# Mutational analysis of a minibinder against alpha-ribazole phosphatase

The target is alpha-ribazole phosphatase from Comamonadaceae.

Target sequence: MKLWLVRHAQTDAAPGLCYGSADVGVPTEATLAVAHAMASRLPAGLALAHSPLRRCAELAQAIGKLRPDLATRADPRLAEMDFGAWEGQPWSSIARTEFDAWTCNFAEGIPGGHGESTACFMQRIGTAFDEWRASQQDAVWVTHAGVMRAVALLHRGVRRVDDAAQWPSAPIDYGACQLIECG

Starting binder sequence: GAAEAIRRAKRAIKRMARTGDDEDAAALFEEIRKLRESDATPEEKDEVYREFQALIVPVFLEGR

Folding the sequences together gives this model.
């Protein structure tokens, strides 16, 4: 069975800005371009789940207008990692000692004081991934790069990341579409 | 020493920025750990970290 992973289009946020849970916008033209590409590529009758953050929800809505055959629902488990008080700041402005506290305890560390640990992030995505596998149904998720990286780990059987160096670093372009196949 | 740890970390940052692959990411995190454990001054460590956070962390965490 197949899971299609679609990353939202390029945001209007400044380069190098930390955002996860922050509800940053995407230019409408960029969202429509990705929606048209996905509408032509996606198979018929998929269940579409999307992150509730507007950069994903707007893309899912645009796809749904072009493909009314796709049953669409918001799933909060597909939201990007919450970086707490770091949200809205340049990554380069975060104090070294705060960043070290997180990366040296990567699974359990709390970014930005009140954000989401990597372990909690992996757990909620893992629950959604396990539900998808149990459903025996092809699906599409409109989501974020961090979630797509988590799914890649889950597909390999990795459910917890204790060492930050183990986090996947391969580029995932805006509007990228990846396919995960499970037996 | 401190000077070697700084040079190695800066070199690893430049390599990761060029290649973007998982092996260079793992090597970079090892050099950052060595820099953290070195006797470099806080100011010296902060300088390297700012470069790392500006060039690498957005790619690593945001997928650009």
């Amino acid at each position: 069975m197949k899971l299609w992973l679609v990353r939202h289009a390029q945001t209007d946020a400044a380069p190098g800005l930390c955002y996860g849970s922050a509800d940053v916008g995407v230019p409408t033209e960029a969202t429509l371009a990705v929606a048209h590409a996905m509408a032509s590529r996606l198979p018929a009758g998929l269940a579409l789940a999307h992150s509730p953050l507007r950069r994903c929800a707007e893309l899912a809505q645009a796809i749904g207008k072009l493909r009314p055959d796709l049953a669409t629902r918001a799933d909060p488990r597909l939201a990007e990692m919450d970086f707490g008080a770091w949200e809205g700041q340049p990554w380069s402005s975060i104090a070294r000692t705060e960043f070290d506290a997180w990366t040296c305890n990567f699974a359990e560390g709390i970014p930005g004081g009140h954000g989401e640990s990597t372990a909690c992030f992996m757990q909620r995505i893992g629950t959604a991934f396990d539900e998808w596998r149990a459903s025996q149904q092809d699906a599409v998720w409109v989501t974020h790069a961090g979630v797509m990286r988590a799914v890649a780990l889950l597909h390999r059987g990795v459910r917890r990341v204790d060492d930050a160096a183990q986090w996947p670093s391969a580029p995932i372009d805006y509007g990228a579409c990846q396919l995960i196949e499970c037996g | 020493g401190a000077a070697e740890a700084i040079r190695r970390a800066k070199r690893a940052i430049k390599r990761m920025a060029r290649t973007g692959d998982d092996e260079d990411a793992a090597a970079l995190f090892e050099e950052i750990r060595k820099l953290r454990e070195s006797d470099a001054t806080p100011e010296e460590k902060d300088e390297v970290y700012r470069e790392f956070q500006a060039l690498i962390v957005p790619v690593f965490l945001e997928g650009r």

All structures and effects on binding described here are computed by a prediction model, and none has been measured in the laboratory.

## 1. L61P

L61P is predicted to bind far worse than the starting design, which serves as the initial reference. Binder L61, late in helix 3, rests against target W91 and W102, whereas the mutant cannot be placed reliably on the target. Proline is shorter and lacks a backbone amide hydrogen, so it probably both removes packing and distorts the helix.

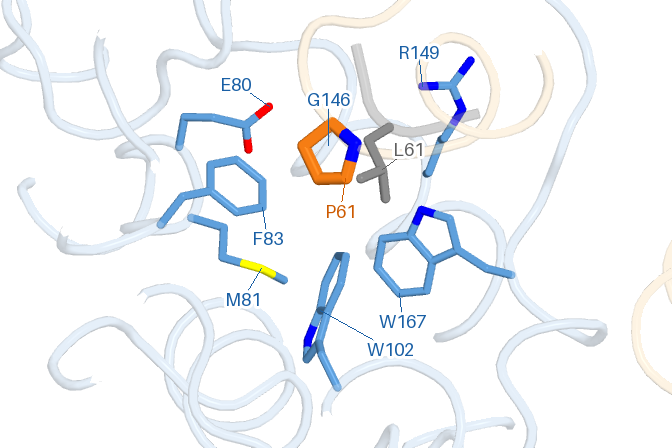
L61P is shown near target F83, W102 and W167, with the old side chain in gray, the new one in orange and target residues in blue. Only one of the repeated predictions is pictured each time, with dashes for its possible hydrogen bonds; the description keeps to bonds found in a majority of the models.

## 2. F29L+K45W

Predicted affinity decreases sharply with F29L+K45W. In the reference, binder F29 in helix 2 covers target A164 and A165, and binder K45 in helix 3 lies along target R96. The mutant has no dependable binding mode. Leucine may cover the alanines poorly, or tryptophan may be too bulky, but the step does not separate these effects.

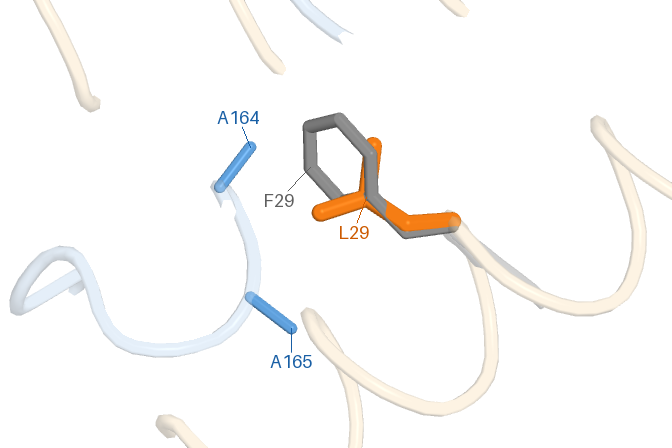
F29L is shown with target A164 and A165.

## 3. Y49R

Y49R, in helix 3, is computed to be unfavorable. The tyrosine sits against target R96 and D100 and hydrogen-bonds to the latter; with arginine, the binder's placement becomes uncertain. Although arginine could pair with an aspartate, it gives up the ring and may be repelled by target R96.

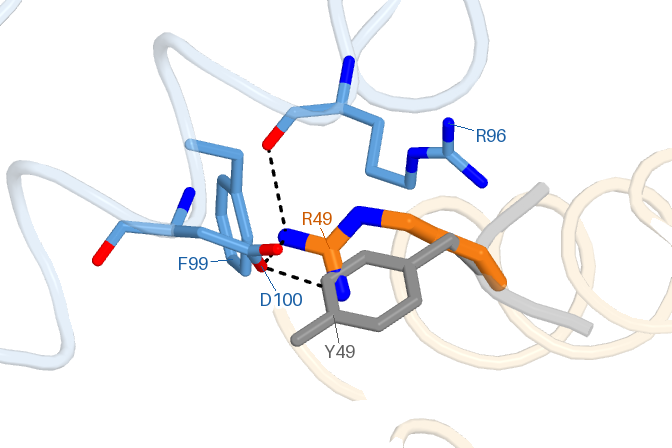
Y49R is shown with target R96, F99 and D100.

## 4. L61Y+G63R

The L61Y+G63R variant is predicted to bind worse. Binder residue 61 exchanges target W91 and W102 for E80 and F83. In the binder's tail, G63 makes backbone hydrogen bonds to target R7 and I172, while arginine only leans on target P171. Either the lost tryptophan packing or the lost bonds could account for the result.

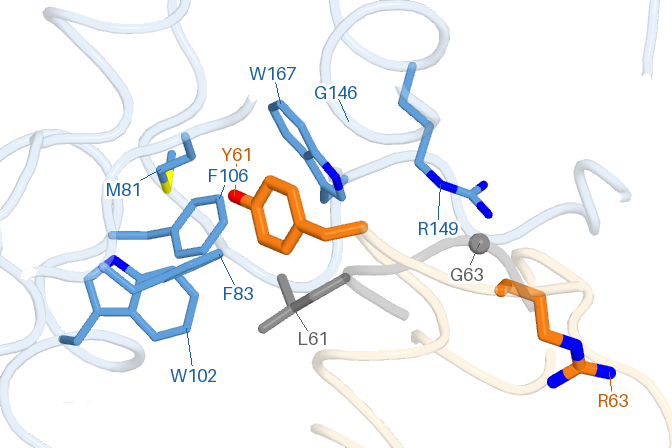
L61Y+G63R is shown with target M81, F83, W102 and W167.

## 5. A25Q+F60L

Predicted affinity increases sharply with A25Q+F60L, and this variant becomes the reference. In helix 2, binder A25 only grazes target S169, whereas glutamine reaches the backbone of target A165 and W167 and hydrogen-bonds to both. In helix 3, binder L60 retains the phenylalanine's packing against target W167 and adds bonds from its own backbone to target R149 and W167.

Binder L61 also gains contact with target F83, although binder D22 and G63 lose some hydrogen bonding. Glutamine may supply a polar anchor while the smaller leucine lets the helix settle, but neither mutation is tested alone.

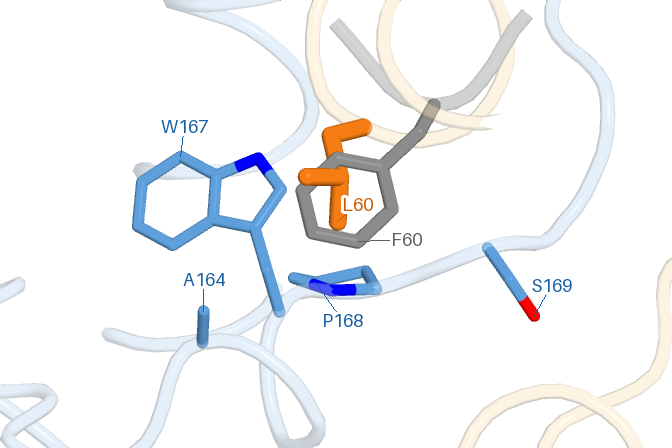
F60L is shown with target A164, W167, P168 and S169.

## 6. V57I+L61K

V57I+L61K is computed to be strongly unfavorable. In the reference, binder V57 in helix 3 touches target W91 and F99, while binder L61 meets target F83 and W102 and shares a backbone hydrogen bond with target G146. No reliable complex emerges for the mutant. Burying a charged lysine among aromatic rings is a likely cost, and the larger isoleucine may add to it.

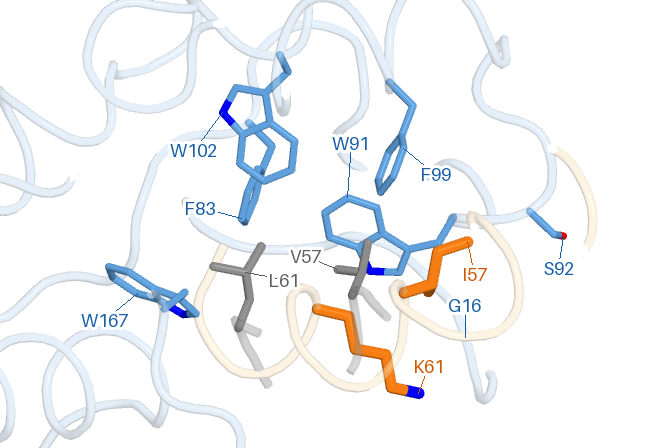
V57I+L61K is shown with target F83, W91, F99 and W102.

## 7. R50N+E62F

With R50N+E62F, both in helix 3, the design is predicted to bind far worse. Binder R50 only skims target S92, but binder E62 hydrogen-bonds to target W91 and, through its backbone, to target R7. The mutant's position is unresolved, so crowding by the new ring remains conjecture.

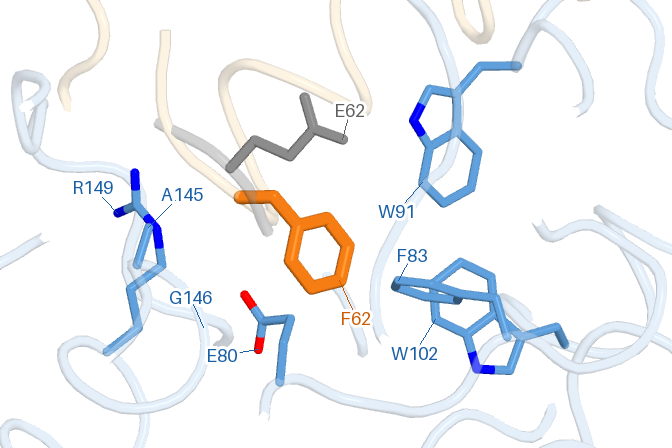
E62F is shown with target E80, F83, W91 and R149.

## 8. A26I

A26I, in helix 2, is computed to be favorable and is carried forward. Alanine makes marginal contact with target A165, and isoleucine remains at the fringe of target A165 and Q166. Elsewhere, binder Y49 gains contact with target F99 as binder I56 loses it. The larger nonpolar side chain may fill space at the interface edge, but the contacts do not clearly explain the gain.

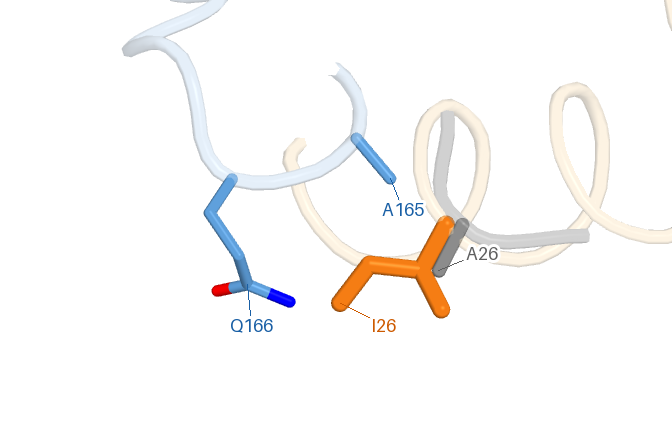
A26I is shown with target A165 and Q166.

## 9. L60Y+L61I

Predicted affinity decreases greatly with L60Y+L61I. Binder Y60 stays against target W167 and adds a hydrogen bond to the backbone of target A164. Binder I61 keeps target F83 and W91 but loses W102, and binder Y49 no longer bonds to target D100. The result suggests that shape matters here as well as hydrophobicity, though either mutation could be responsible.

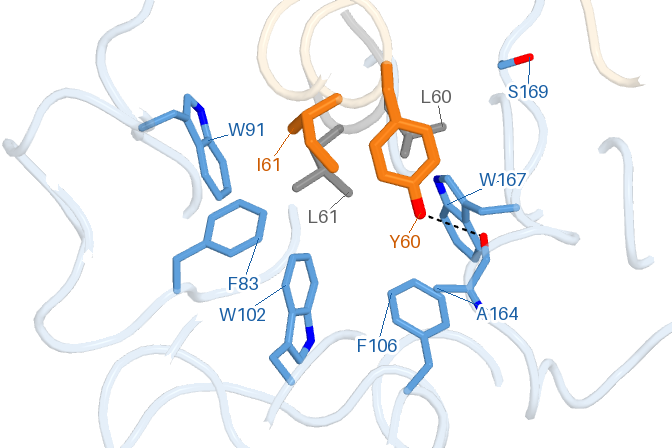
L60Y+L61I is shown with target F83, W91, W102, A164 and W167.

## 10. P42D+V57G

P42D+V57G is predicted to bind better and becomes the reference. Early in helix 3, binder P42 hardly reaches target R96, whereas aspartate forms a salt bridge with it. Binder G57 gives up most of the valine's contact with target W91 and F99, but binder I56 regains target F99 and binder I26 now rests on target A165.

The new charge pair is a plausible source of the gain, even though binder K45 now has its positive charge near target R96. Removing the valine may also let neighboring residues seat differently.

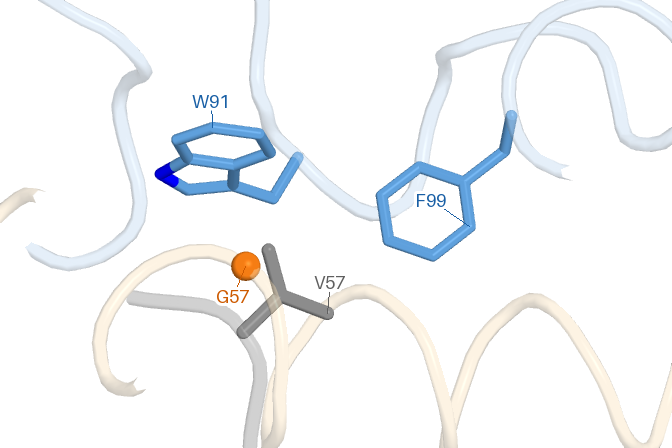
V57G is shown with target W91 and F99.

## 11. Q53F

Q53F, in the middle of helix 3, is computed to be highly unfavorable. Glutamine hydrogen-bonds to the backbone of target W91 and I94 and touches target F99. Phenylalanine lies against target W91 and F99 but cannot make those bonds, and binder L61 also loses its backbone bond to target G146. Aromatic packing appears to be a poor substitute for satisfying these polar backbone groups.

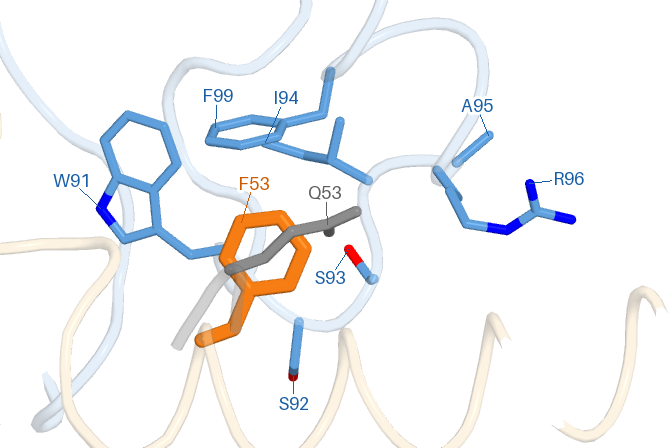
Q53F is shown with target W91, I94 and F99.

## 12. V59L+E62V

Predicted affinity is essentially unchanged by V59L+E62V, so the reference stands. Binder residue 59, in helix 3, loses its backbone bond to target R149 and most of its contact with target S169. Binder V62 preserves the backbone bond to target R7 and the packing against target Y19, while adding target F83 and W91. Gains and losses may cancel, and the glutamate's charge seems dispensable in this combination.

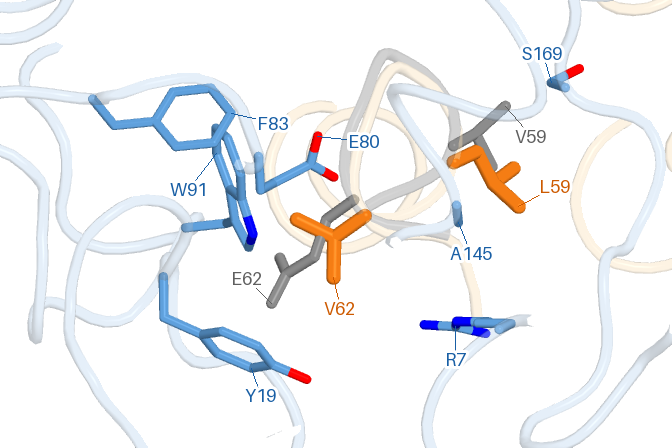
V59L+E62V is shown with target R7, Y19, F83, W91 and S169.

## 13. G20Y

G20Y, in the loop before helix 2, is computed to be neutral and is not retained. Both residues bond to target S169 through the binder backbone, which may explain the tolerance. Tyrosine adds contact with target P171 without evident benefit.

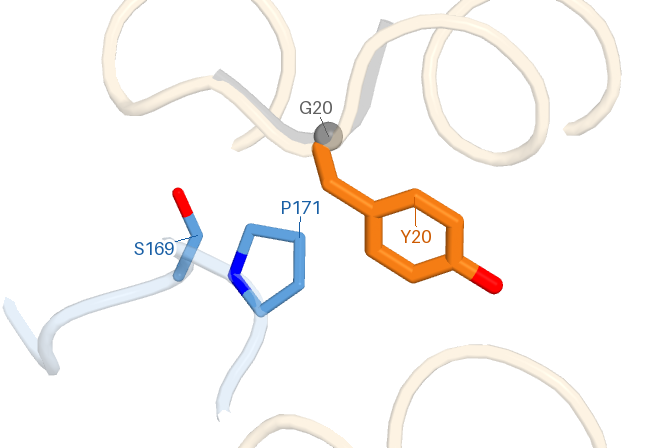
G20Y is shown with target S169 and P171.

## 14. R36I+R64H

Predicted affinity decreases with R36I+R64H. Binder R36 in helix 2 forms a salt bridge with target D100, which isoleucine trades for packing against target R96. At the binder's C terminus, a loosely engaged arginine gives way to a histidine whose backbone bonds to target Y174. The lost salt bridge is the likelier cause, although it is not isolated.

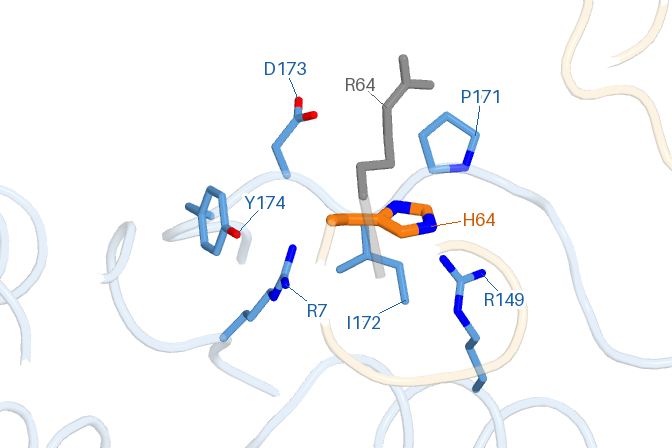
R64H is shown with target R7, I172 and Y174.

## 15. F29I+Q53F

The F29I+Q53F variant is predicted to bind much worse. Binder I29 keeps target A165 but loses A164. Binder F53 touches target W91, S92 and F99, again without the glutamine's hydrogen bonds, and the binder shifts on the target. Because Q53F alone is already very costly in step 11, the share due to F29I is unknown.

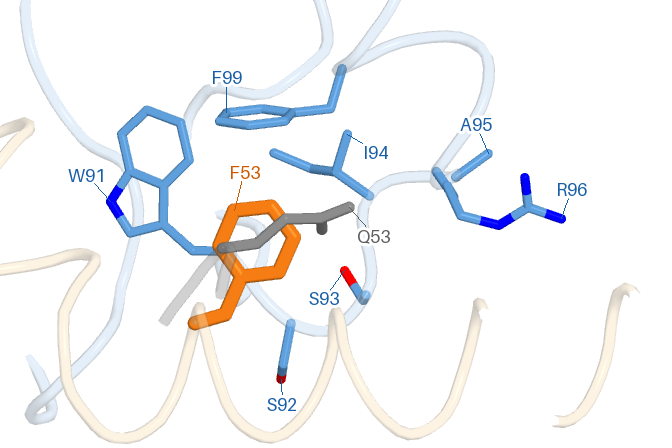
Q53F is shown with target W91, S92, I94 and F99.

## 16. D42E+Q53V

D42E+Q53V is computed to be unfavorable. Binder E42 preserves the salt bridge with target R96, while binder V53 contacts target W91 and F99 but forfeits the bonds to the target backbone. The loss therefore probably arises at position 53, where small and large nonpolar side chains lack the same amide group.

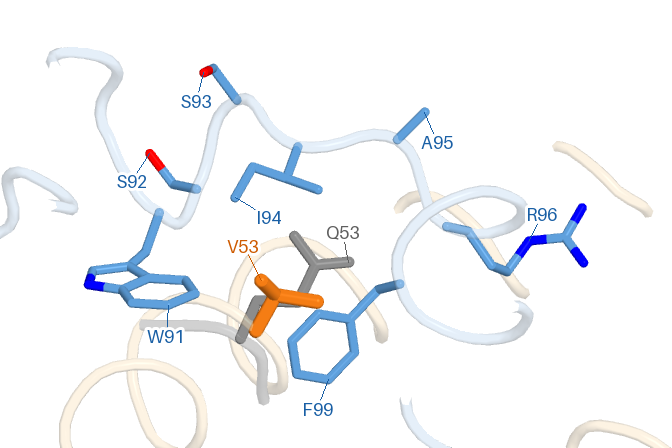
Q53V is shown with target W91, I94 and F99.

## 17. D46M+R64L

With D46M+R64L, predicted affinity decreases steeply. Binder D46 in helix 3 forms a salt bridge with target R96, whereas methionine finds no stable partner, and binder D42 and K45 also disengage from that arginine. Binder residue 64, previously only in glancing contact, gains a backbone bond to target Y174. Disruption of the charged cluster probably outweighs this addition.

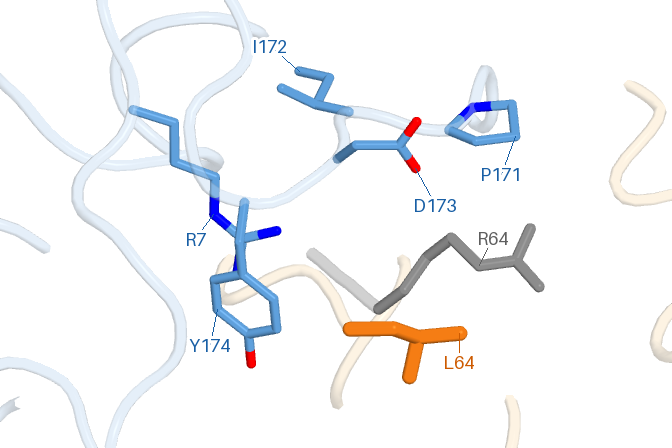
R64L is shown with target R7, I172 and Y174.

## 18. R50Y

R50Y is predicted to bind about as well as the reference and is not adopted. Tyrosine rests against target S92, which arginine only brushes, while binder L61 loses contact with target F121. Extra packing at this peripheral site seems to offer little net gain.

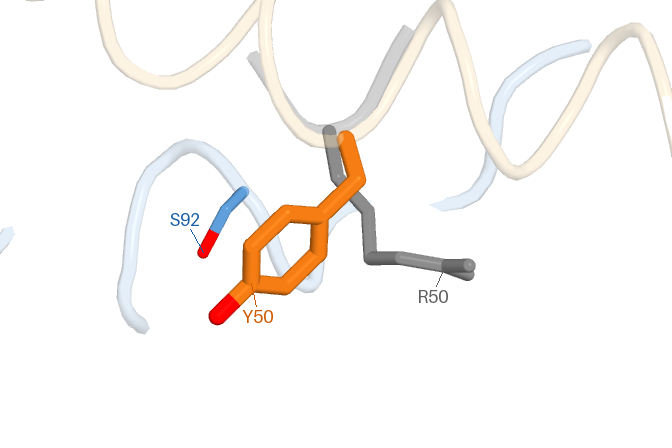
R50Y is shown with target S92.

## Best design and predicted preferences

The best design is the reference from step 10, carrying A25Q+A26I+P42D+V57G+F60L. It is predicted to bind far better than the starting design, and its interface is modelled with confidence.

Final binder sequence: GAAEAIRRAKRAIKRMARTGDDEDQIALFEEIRKLRESDATDEEKDEVYREFQALIGPVLLEGR

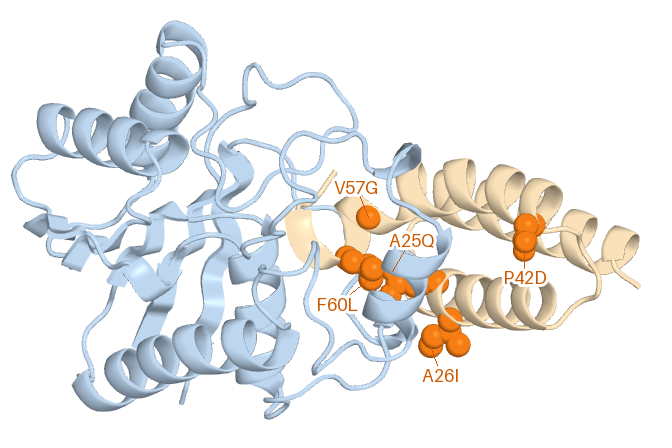
The final complex is shown with the target in pale blue, the binder in pale orange and side chains that differ from the start as orange spheres.

The predictions favor leucines at binder positions 60 and 61, which together engage a largely aromatic pocket formed by target M81, F83, W102, F121 and W167. They also favor glutamines that reach the target backbone: binder Q53 at target W91 and I94, and binder Q25 at target A165 and W167. Complementary charges complete the pattern, with acidic residues at binder 42 and 46 facing target R96, binder R36 facing target D100, and binder Y49 lying across both. Nonpolar binder I26 and F29 cover the patch around target A165, while binder positions 20 and 50 tolerate tyrosine and position 57 accommodates glycine.

The predictions disfavor nonpolar residues at binder 53, arginine at 49 and proline at 61. Replacing binder L61 with tyrosine, lysine or isoleucine, shrinking binder F29, placing phenylalanine at binder 62 or removing the charge at binder 36 or 46 also appears best avoided, although that evidence comes only from paired mutations.